# A minibinder against 2,3,4,5-tetrahydropyridine-2,6-dicarboxylate N-acetyltransferase

The starting design was a 63-residue minibinder that laid two helices across its target, 2,3,4,5-tetrahydropyridine-2,6-dicarboxylate N-acetyltransferase from Bacteroidota. All structures and binding outcomes here were computed, and none was measured in an assay.

Target sequence: MWLRILLPFYIKRGAGSVIYSSVRMDIVPFRKFSIGRFSVIESFSVINNMVGDVQIGDYSRVGIGNTIIGPVTIGSNVMLAQNVVVSGMDHKYDDIDTPVSLQGISSSSVTICDGSWIGANVVITKGLKIGKHSVVAAGSVVTRDVEDYCVVAGVPTKIIKRYNIEKHCWYSQSE

Starting binder: GEITIEEFDRRMKQIARAENEESDAVEEAHGYSGSAEYRRELIEVFDKWFGKALQLFDDHENS

Predicted structure:
């Protein structure tokens, strides 16, 4: 209760940022939450930094009904559609003699790099990196890192398009 | 002609900014009421600009 009353005093907000009143902020002061300039967290989203920091850059938009559970870094000019789940936390399940609910939590940062677009109903789990200027199609389940400048889709995701950077730089990889 | 990686980055950024601007206008018009019309309009704006971001890959994949 006290933490929610003090919330305005321990979160970092850039000028012009908007967090809608229906967003649930499960934020503690001993971990970081920051949102950059002109970024928006739309209605009915949940933001939780209790396990790890949540940082959002400038000009990014967290769409309706998203769930963001740190550790998560979202860059600038990142667009998340509705009902996306981004979680840097998971429950452990490796001990077969202990129920999953009792095995504690494992965490590894999720990074969504600048300029990326995440389609509706996408799930991104701990330890994954979405490369810059990449597109994840709606309904995809991301199971490994997504490279820069590509479009991925599916369950699990596969590269379906790639910007051909061979013509303009030294990095070239196509499927 | 051909688009450099810097120009690709610039165009993707412009598309994101345009989505932001149009979505902000929808939100101002509806006051974030949570209505079905509000949600539908925001989803339509997102889908429009998502499509334009995808087209940037089509223009330069060329097959």
């Amino acid at each position: 209760m006290w933490l929610r009353i003090l919330l305005p005093f321990y979160i970092k907000r850039g000028a012009g940022s908007v967090i809608y009143s229906s967003v649930r902020m499960d934020i503690v002061p001993f971990r970081k939450f920051s949102i950059g300039r002109f970024s928006v967290i739309e209605s009915f989203s949940v933001i939780n930094n209790m396990v790890g920091d949540v940082q959002i850059g400038d000009y990014s938009r967290v769409g309706i009904g998203n769930t963001i559970i740190g550790p998560v870094t979202i860059g600038s000019n990142v667009m998340l559609a509705q009902n996306v789940v981004v979680s840097g936390m998971d429950h452990k399940y490796d001990d077969i003699d202990t129920p999953v609910s009792l095995q504690g939590i494992s965490s590894s940062s999720v990074t969504i790099c600048d300029g990326s677009w995440i389609g509706a109903n996408v799930v991104i789990t701990k330890g994954l990196k979405i490369g810059k200027h990449s597109v994840v199609a709606a309904g995809s389940v991301v199971t490994r890192d997504v490279e820069d400048y590509c479009v991925v889709a599916g369950v699990p995701t596969k590269i379906i398009k790639r910007y051909n950077i061979e013509k303009h730089c030294w990095y070239s990889q196509s499927e | 002609g051909e688009i450099t990686i810097e120009e690709f980055d610039r165009r993707m950024k412009q598309i994101a900014r345009a989505e932001n601007e149009e979505s902000d206008a929808v939100e101002e018009a509806h006051g974030y009421s949570g209505s079905a019309e509000y949600r539908r309009e925001l989803i339509e704006v997102f889908d429009k600009w998502f499509g334009k971001a995808l087209q940037l890959f089509d223009d330069h994949e060329n097959s």

Helix 1 ran from target Tyr149 to target Arg61, which it surrounded with Glu19, Asp24 and Glu27. Helix 2 gathered Phe46, Trp49 and Phe50 around target Trp117, then set Phe57 against the strands bearing target Val135 and Val151. Below, residues belong to the binder unless assigned to the target.

## 1. p.Arg39Ile and p.Phe46Tyr

Set against the starting design, this mutant was predicted to bind far less well. Arg39 had rested on target Ile64, and Phe46 on target Met79, Leu80, Ala81 and Trp117. A hydroxyl may be costly in that largely nonpolar patch, but no reliable pose emerged, and either substitution could have been responsible.

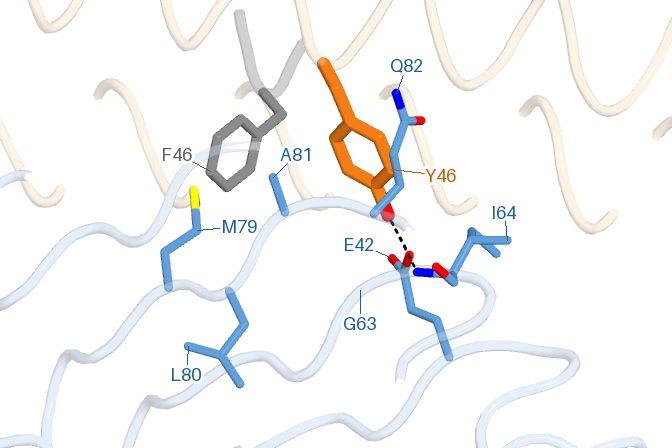
The p.Phe46Tyr site near target Met79, Leu80 and Ala81, with the old side chain gray, the new one orange and target residues blue. Each close-up shows one of several predicted models, with close polar atoms joined by dashes; the text goes by what most predictions agree on, which may be fewer bonds.

## 2. p.Ile43Lys and p.Trp49Val

The computed consequence of this pair was a large loss in complex formation. Ile43 had touched target Gln82, and Trp49 had leaned on target Trp117. The mutant could not be placed confidently, so I can only infer that adding a charge, removing a ring, or both, spoiled helix 2's packing.

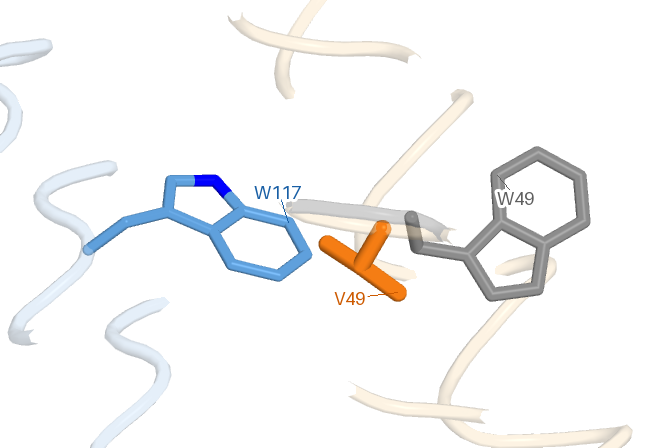
The p.Trp49Val substitution beside target Trp117, overlaid on the earlier pose.

## 3. p.Ile3Leu, p.Ile5Thr and p.Phe57Leu

This mutant was predicted to associate far less readily than the starting design, still the current lead. Ile3 had hydrogen-bonded through its backbone to target Tyr163 and His168, while Ile5 and Phe57 both met target Tyr149. Trimming hydrophobic surface may have loosened this end, though no dependable structure showed how.

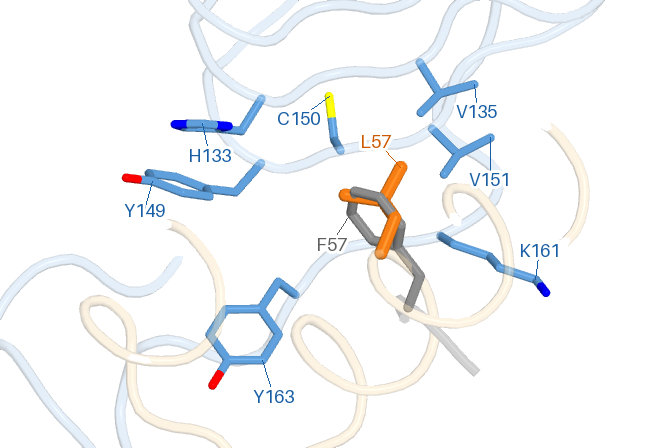
The p.Phe57Leu substitution on the earlier pose, near target Val135, Tyr149 and Val151.

## 4. p.Trp49Ser, p.Phe57Trp and p.Glu61Asn

Modeling suggested that these substitutions cost the binder much of its affinity. Its placement became uncertain. Serine could hardly cover target Trp117 as Trp49 had, and tryptophan might crowd the site Phe57 occupied by target Val151. Glu61, in the tail, had no lasting contact to lose.

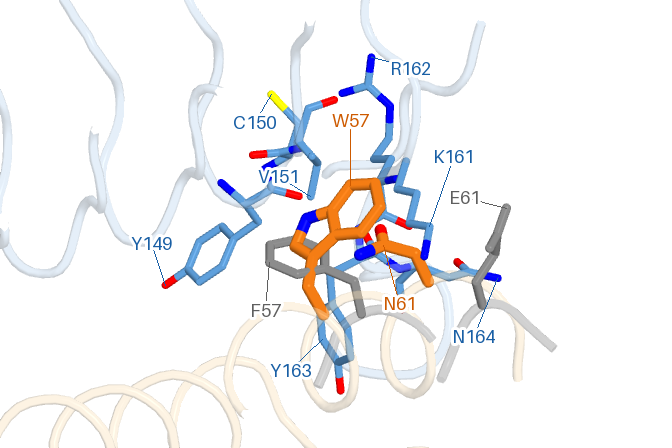
The p.Phe57Trp and p.Glu61Asn substitutions on the earlier pose, near target Val151, Lys161 and Tyr163.

## 5. p.Glu2Ile, p.Glu19Phe and p.Leu54His

Basically, this trio pushed predicted binding sharply downward. Glu2 had lain against target His168. Phenylalanine could not replace Glu19's salt bridge to target Arg61, and histidine was probably a polar misfit where Leu54 had met target Val135 and Val151. No trustworthy pose was available to check either idea.

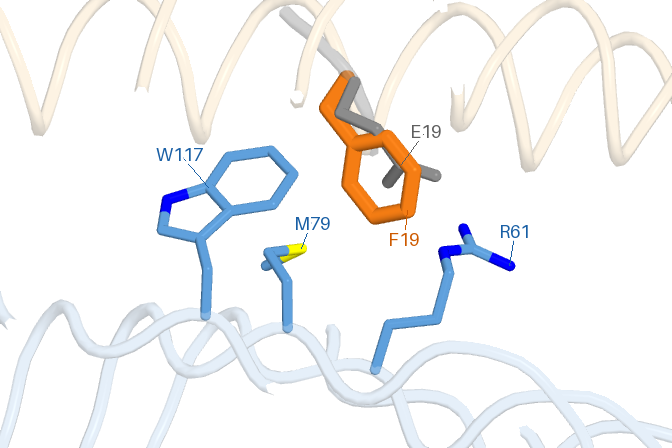
The p.Glu19Phe substitution on the earlier pose, with target Arg61, Met79 and Trp117.

## 6. p.Phe57Ile and p.Asn62Glu

Assessed computationally, this mutant far outperformed the current lead, and both substitutions were carried forward. Phe57 had spread across target Val135, Tyr149, Cys150, Val151 and Tyr163; the smaller Ile57 touched target Val151 and Trp170. Where Asn62 had lacked a steady partner, Glu62 formed a salt bridge with target Lys167, lay against target Cys169 and paired backbones with target Trp170.

Ile5 also gained a backbone hydrogen bond to target Tyr163, although helix 1 shed some packing. Anchoring the tail plausibly outweighed those losses, but neither substitution was tested alone.

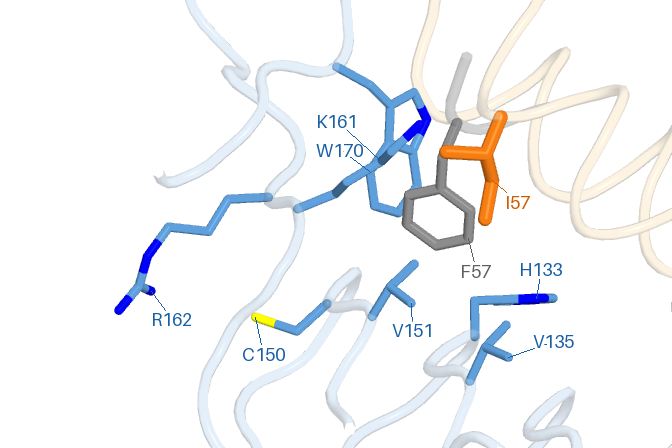
The p.Phe57Ile site with target Val135, Val151 and Trp170.

## 7. p.Ile3Phe, p.Asp9Asn and p.Glu19Asp

Against the new lead, this mutant's predicted binding was far inferior. Ile3's backbone had held target Tyr163 and His168, and Asp9 had hydrogen-bonded to target Tyr149. The shorter Asp19 might struggle to reach target Arg61 as glutamate had, but the complex was too uncertain to tell.

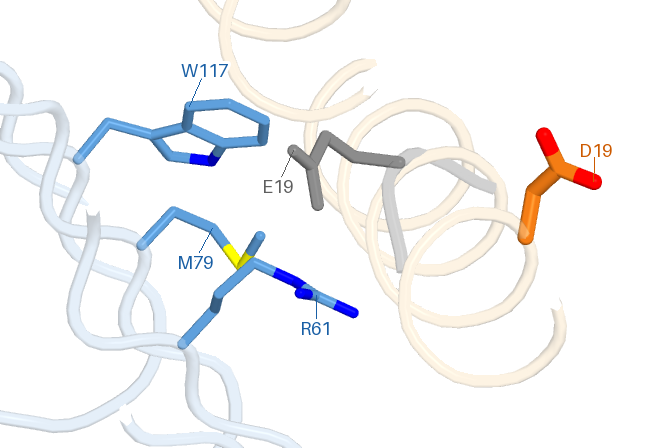
The p.Glu19Asp substitution on the earlier pose, near target Arg61 and Trp117.

## 8. p.Ala16Ser and p.Ala36Leu

For complex formation, these substitutions meant a large predicted loss. Ser16 kept alanine's contact with target Met79 and added hydrogen bonds to target Trp117 and the target Asn77 backbone. Leu36, like alanine, touched target Phe44, while nearby Gly34 lost its backbone bond to target Ser43. These contacts did not readily explain so large a drop; burying a hydroxyl or disturbing the loop may have contributed.

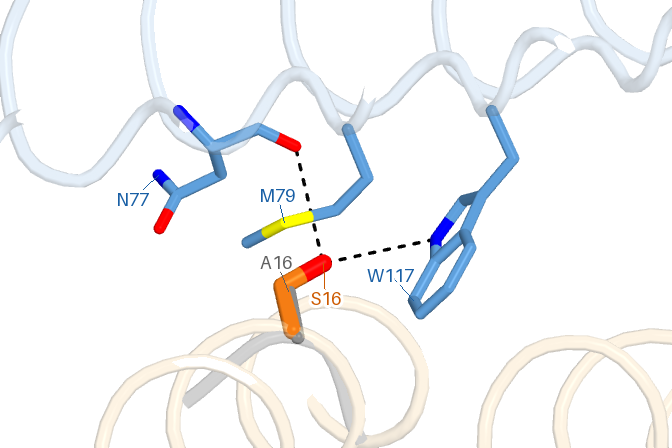
The p.Ala16Ser site among target Asn77, Met79 and Trp117.

## 9. p.Asp9His and p.Asp24Ala

The modeled mutant associated far less readily than the current lead. Asp9 had fitted against target His133 and Tyr149, where a bulkier ring might not sit, and alanine could not keep Asp24's salt bridge to target Arg61. Without a credible pose, the cause stayed open.

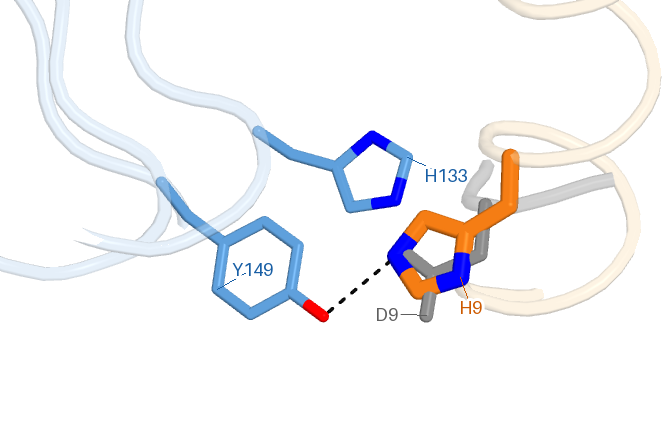
The p.Asp9His site beside target His133 and Tyr149.

## 10. p.Gly1Gln, p.Phe8Asn and p.Trp49Asn

Modeling indicated a steep fall in affinity upon these substitutions. No convincing binding mode remained. Gly1 had only grazed the target, whereas Phe8 had contacted target Tyr149 and Trp170, and Trp49 target Trp117. Small polar amides were probably poor replacements against those aromatic surfaces.

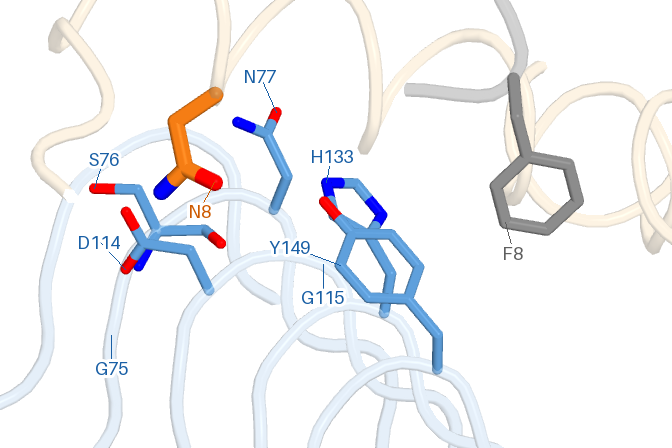
The p.Phe8Asn substitution on the earlier pose, near target His133 and Tyr149.

## 11. p.Asp9His, p.Ile43Thr and p.Phe50Tyr

In short, this combination drove predicted binding far down. It altered Asp9 at target Tyr149, Ile43 at target Gln82, and Phe50 at target Trp117, Gly119 and Val135, leaving the pose unresolved. Histidine at position 9 had now featured in two heavy losses, which was suggestive without isolating it.

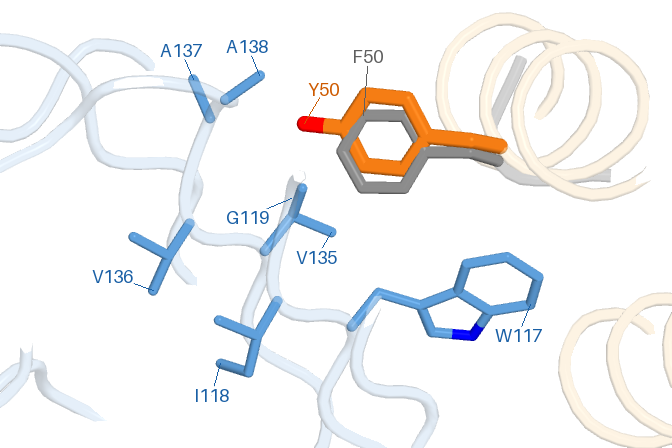
The p.Phe50Tyr site with target Trp117, Gly119 and Val135.

## 12. p.Asp24Phe, p.Gly34Asp and p.Trp49His

In the predictions, this mutant outperformed the current lead, and all three substitutions were kept. Position 24 traded its salt bridge with target Arg61 for hydrophobic packing against target Phe38 and Val40. In the connecting loop, Gly34 had offered just a backbone bond to target Ser43; Asp34 hydrogen-bonded to target Ser21, Ser22 and Ser43, whose hydroxyls suit a carboxylate. His49 preserved the contact with target Trp117, suggesting that a smaller ring sufficed.

Asn20 also switched its bond from the backbone of target Tyr59 to that of target Phe38. The gain could not be assigned to any one substitution.

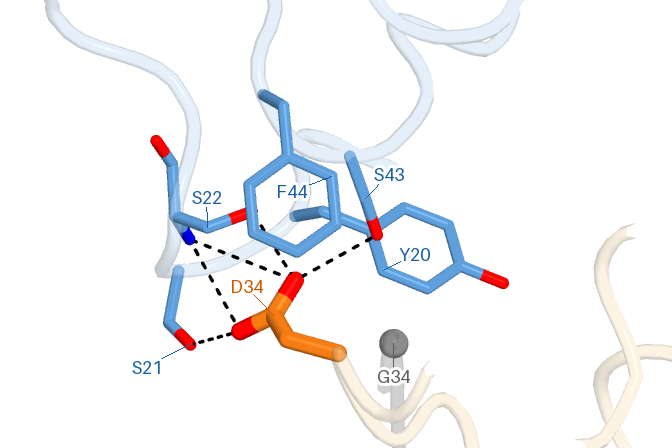
The p.Gly34Asp site among target Ser21, Ser22 and Ser43.

## 13. p.Glu19Arg and p.Ile57Val

Compared with the updated lead, this mutant showed inferior computed binding. Arg19 found a salt bridge with target Glu42, but put positive charge beside target Arg61, glutamate's former partner. Val57 retained isoleucine's contacts with target Val151 and Trp170 and added target Lys161. Charge repulsion therefore seemed the likelier cause.

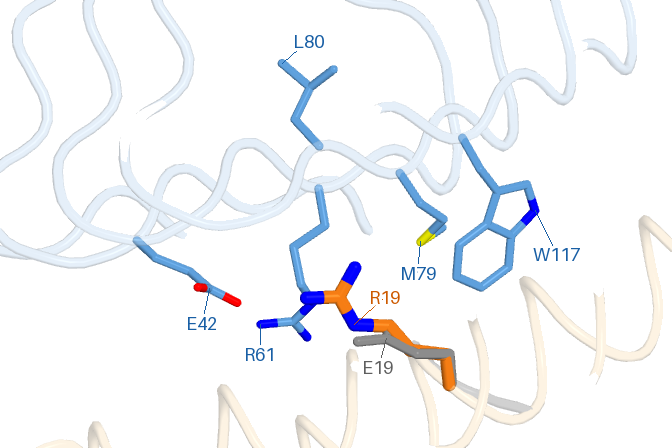
The p.Glu19Arg site with target Glu42, Arg61 and Trp117.

## 14. p.Phe8Met, p.Phe24Gln and p.Glu61Lys

The predicted effect on complex formation was a loss. Met8 kept target Trp170 but let go of target Tyr149, and Gln24 gave up the packing against target Phe38 and Val40. In the current lead, Glu61 had formed a salt bridge with target Lys161 and hydrogen bonds with target Ser172; Lys61 retained only the contact with target Trp170. Any of these losses could have mattered.

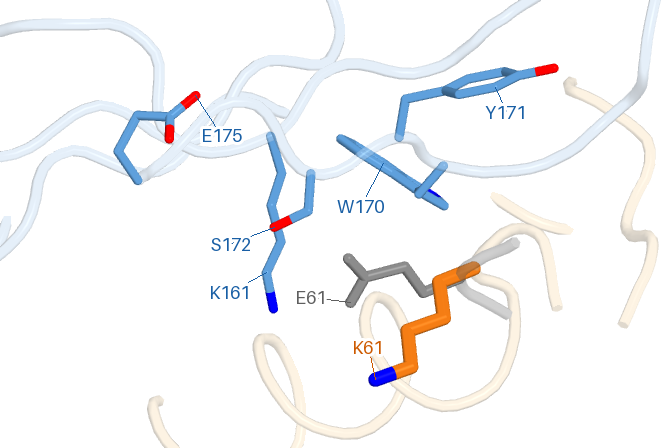
The p.Glu61Lys site near target Lys161, Trp170 and Ser172.

## 15. p.Tyr38Leu, p.Ile57Leu and p.Glu62Ser

This mutant was predicted to associate about as readily as the current lead, and was not adopted. Leu38 met target Tyr20 as tyrosine had, while Leu57 kept target Trp170 but lost target Val151. Ser62 surrendered the salt bridge to target Lys167, touched target Tyr171 and preserved the backbone pairing with target Trp170. That pairing may matter more than the charge at position 62.

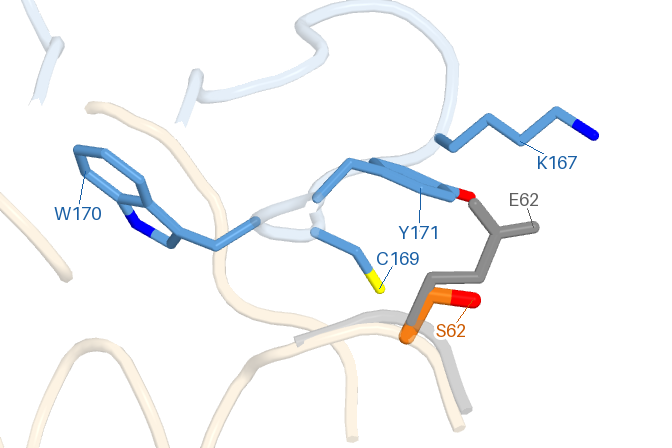
The p.Glu62Ser site with target Lys167, Trp170 and Tyr171.

## 16. p.Thr4Ser and p.Phe50Tyr

Modeling suggested that the binder roughly retained its affinity with this pair, and the current lead stayed. Position 4 only brushed the target either way. Tyr50 still met target Trp117 and Val135, though no longer target Gly119. Its tolerance here pointed toward the other substitutions as the trouble in mutant 11, although the backgrounds differed.

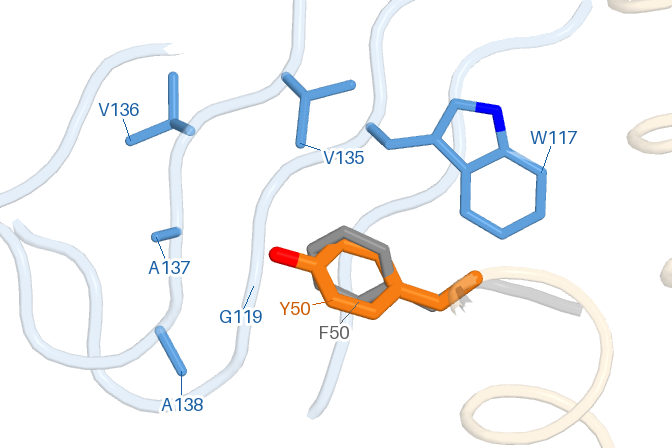
The p.Phe50Tyr site beside target Trp117, Gly119 and Val135.

## The best design and what the target favored

Mutant 12 ranked best overall, with a confidently modeled interface and predicted binding far better than the start. It carried p.Asp24Phe, p.Gly34Asp, p.Trp49His, p.Phe57Ile and p.Asn62Glu.

Final binder: GEITIEEFDRRMKQIARAENEESFAVEEAHGYSDSAEYRRELIEVFDKHFGKALQLIDDHEES

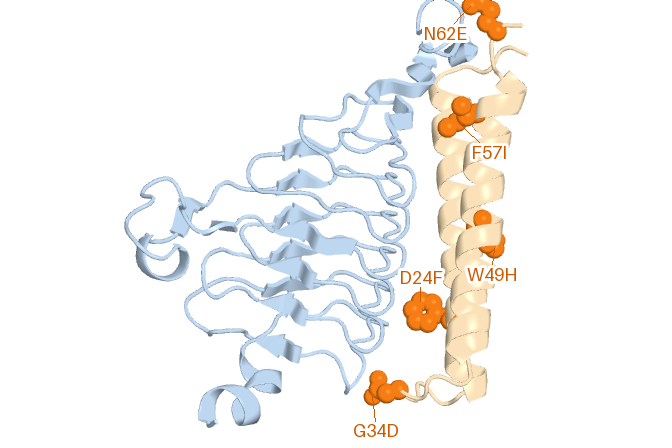
The final complex, with the target pale blue, the binder pale orange and side chains that differ from the start as orange spheres.

The predictions favored rings around target Trp117: phenylalanine at binder position 46, histidine or tryptophan at 49, and phenylalanine or tyrosine at 50. They also favored Phe8 and Asp9 at target Tyr149, Glu19 facing target Arg61, Phe24 over target Phe38 and Val40, and Asp34 among the target's serines. Near the C terminus, the better models combined an aliphatic residue at 57, Glu61 beside target Lys161, and backbone pairing with target Trp170 from either glutamate or serine at 62.

The predictions disfavored mutants with positive charge at 19 or 61, non-aromatic residues at 8 or 49, replacements for Asp9, or added polarity at 16, 43 or 46. Every substitution came with others, so these preferences remain inferences from combinations.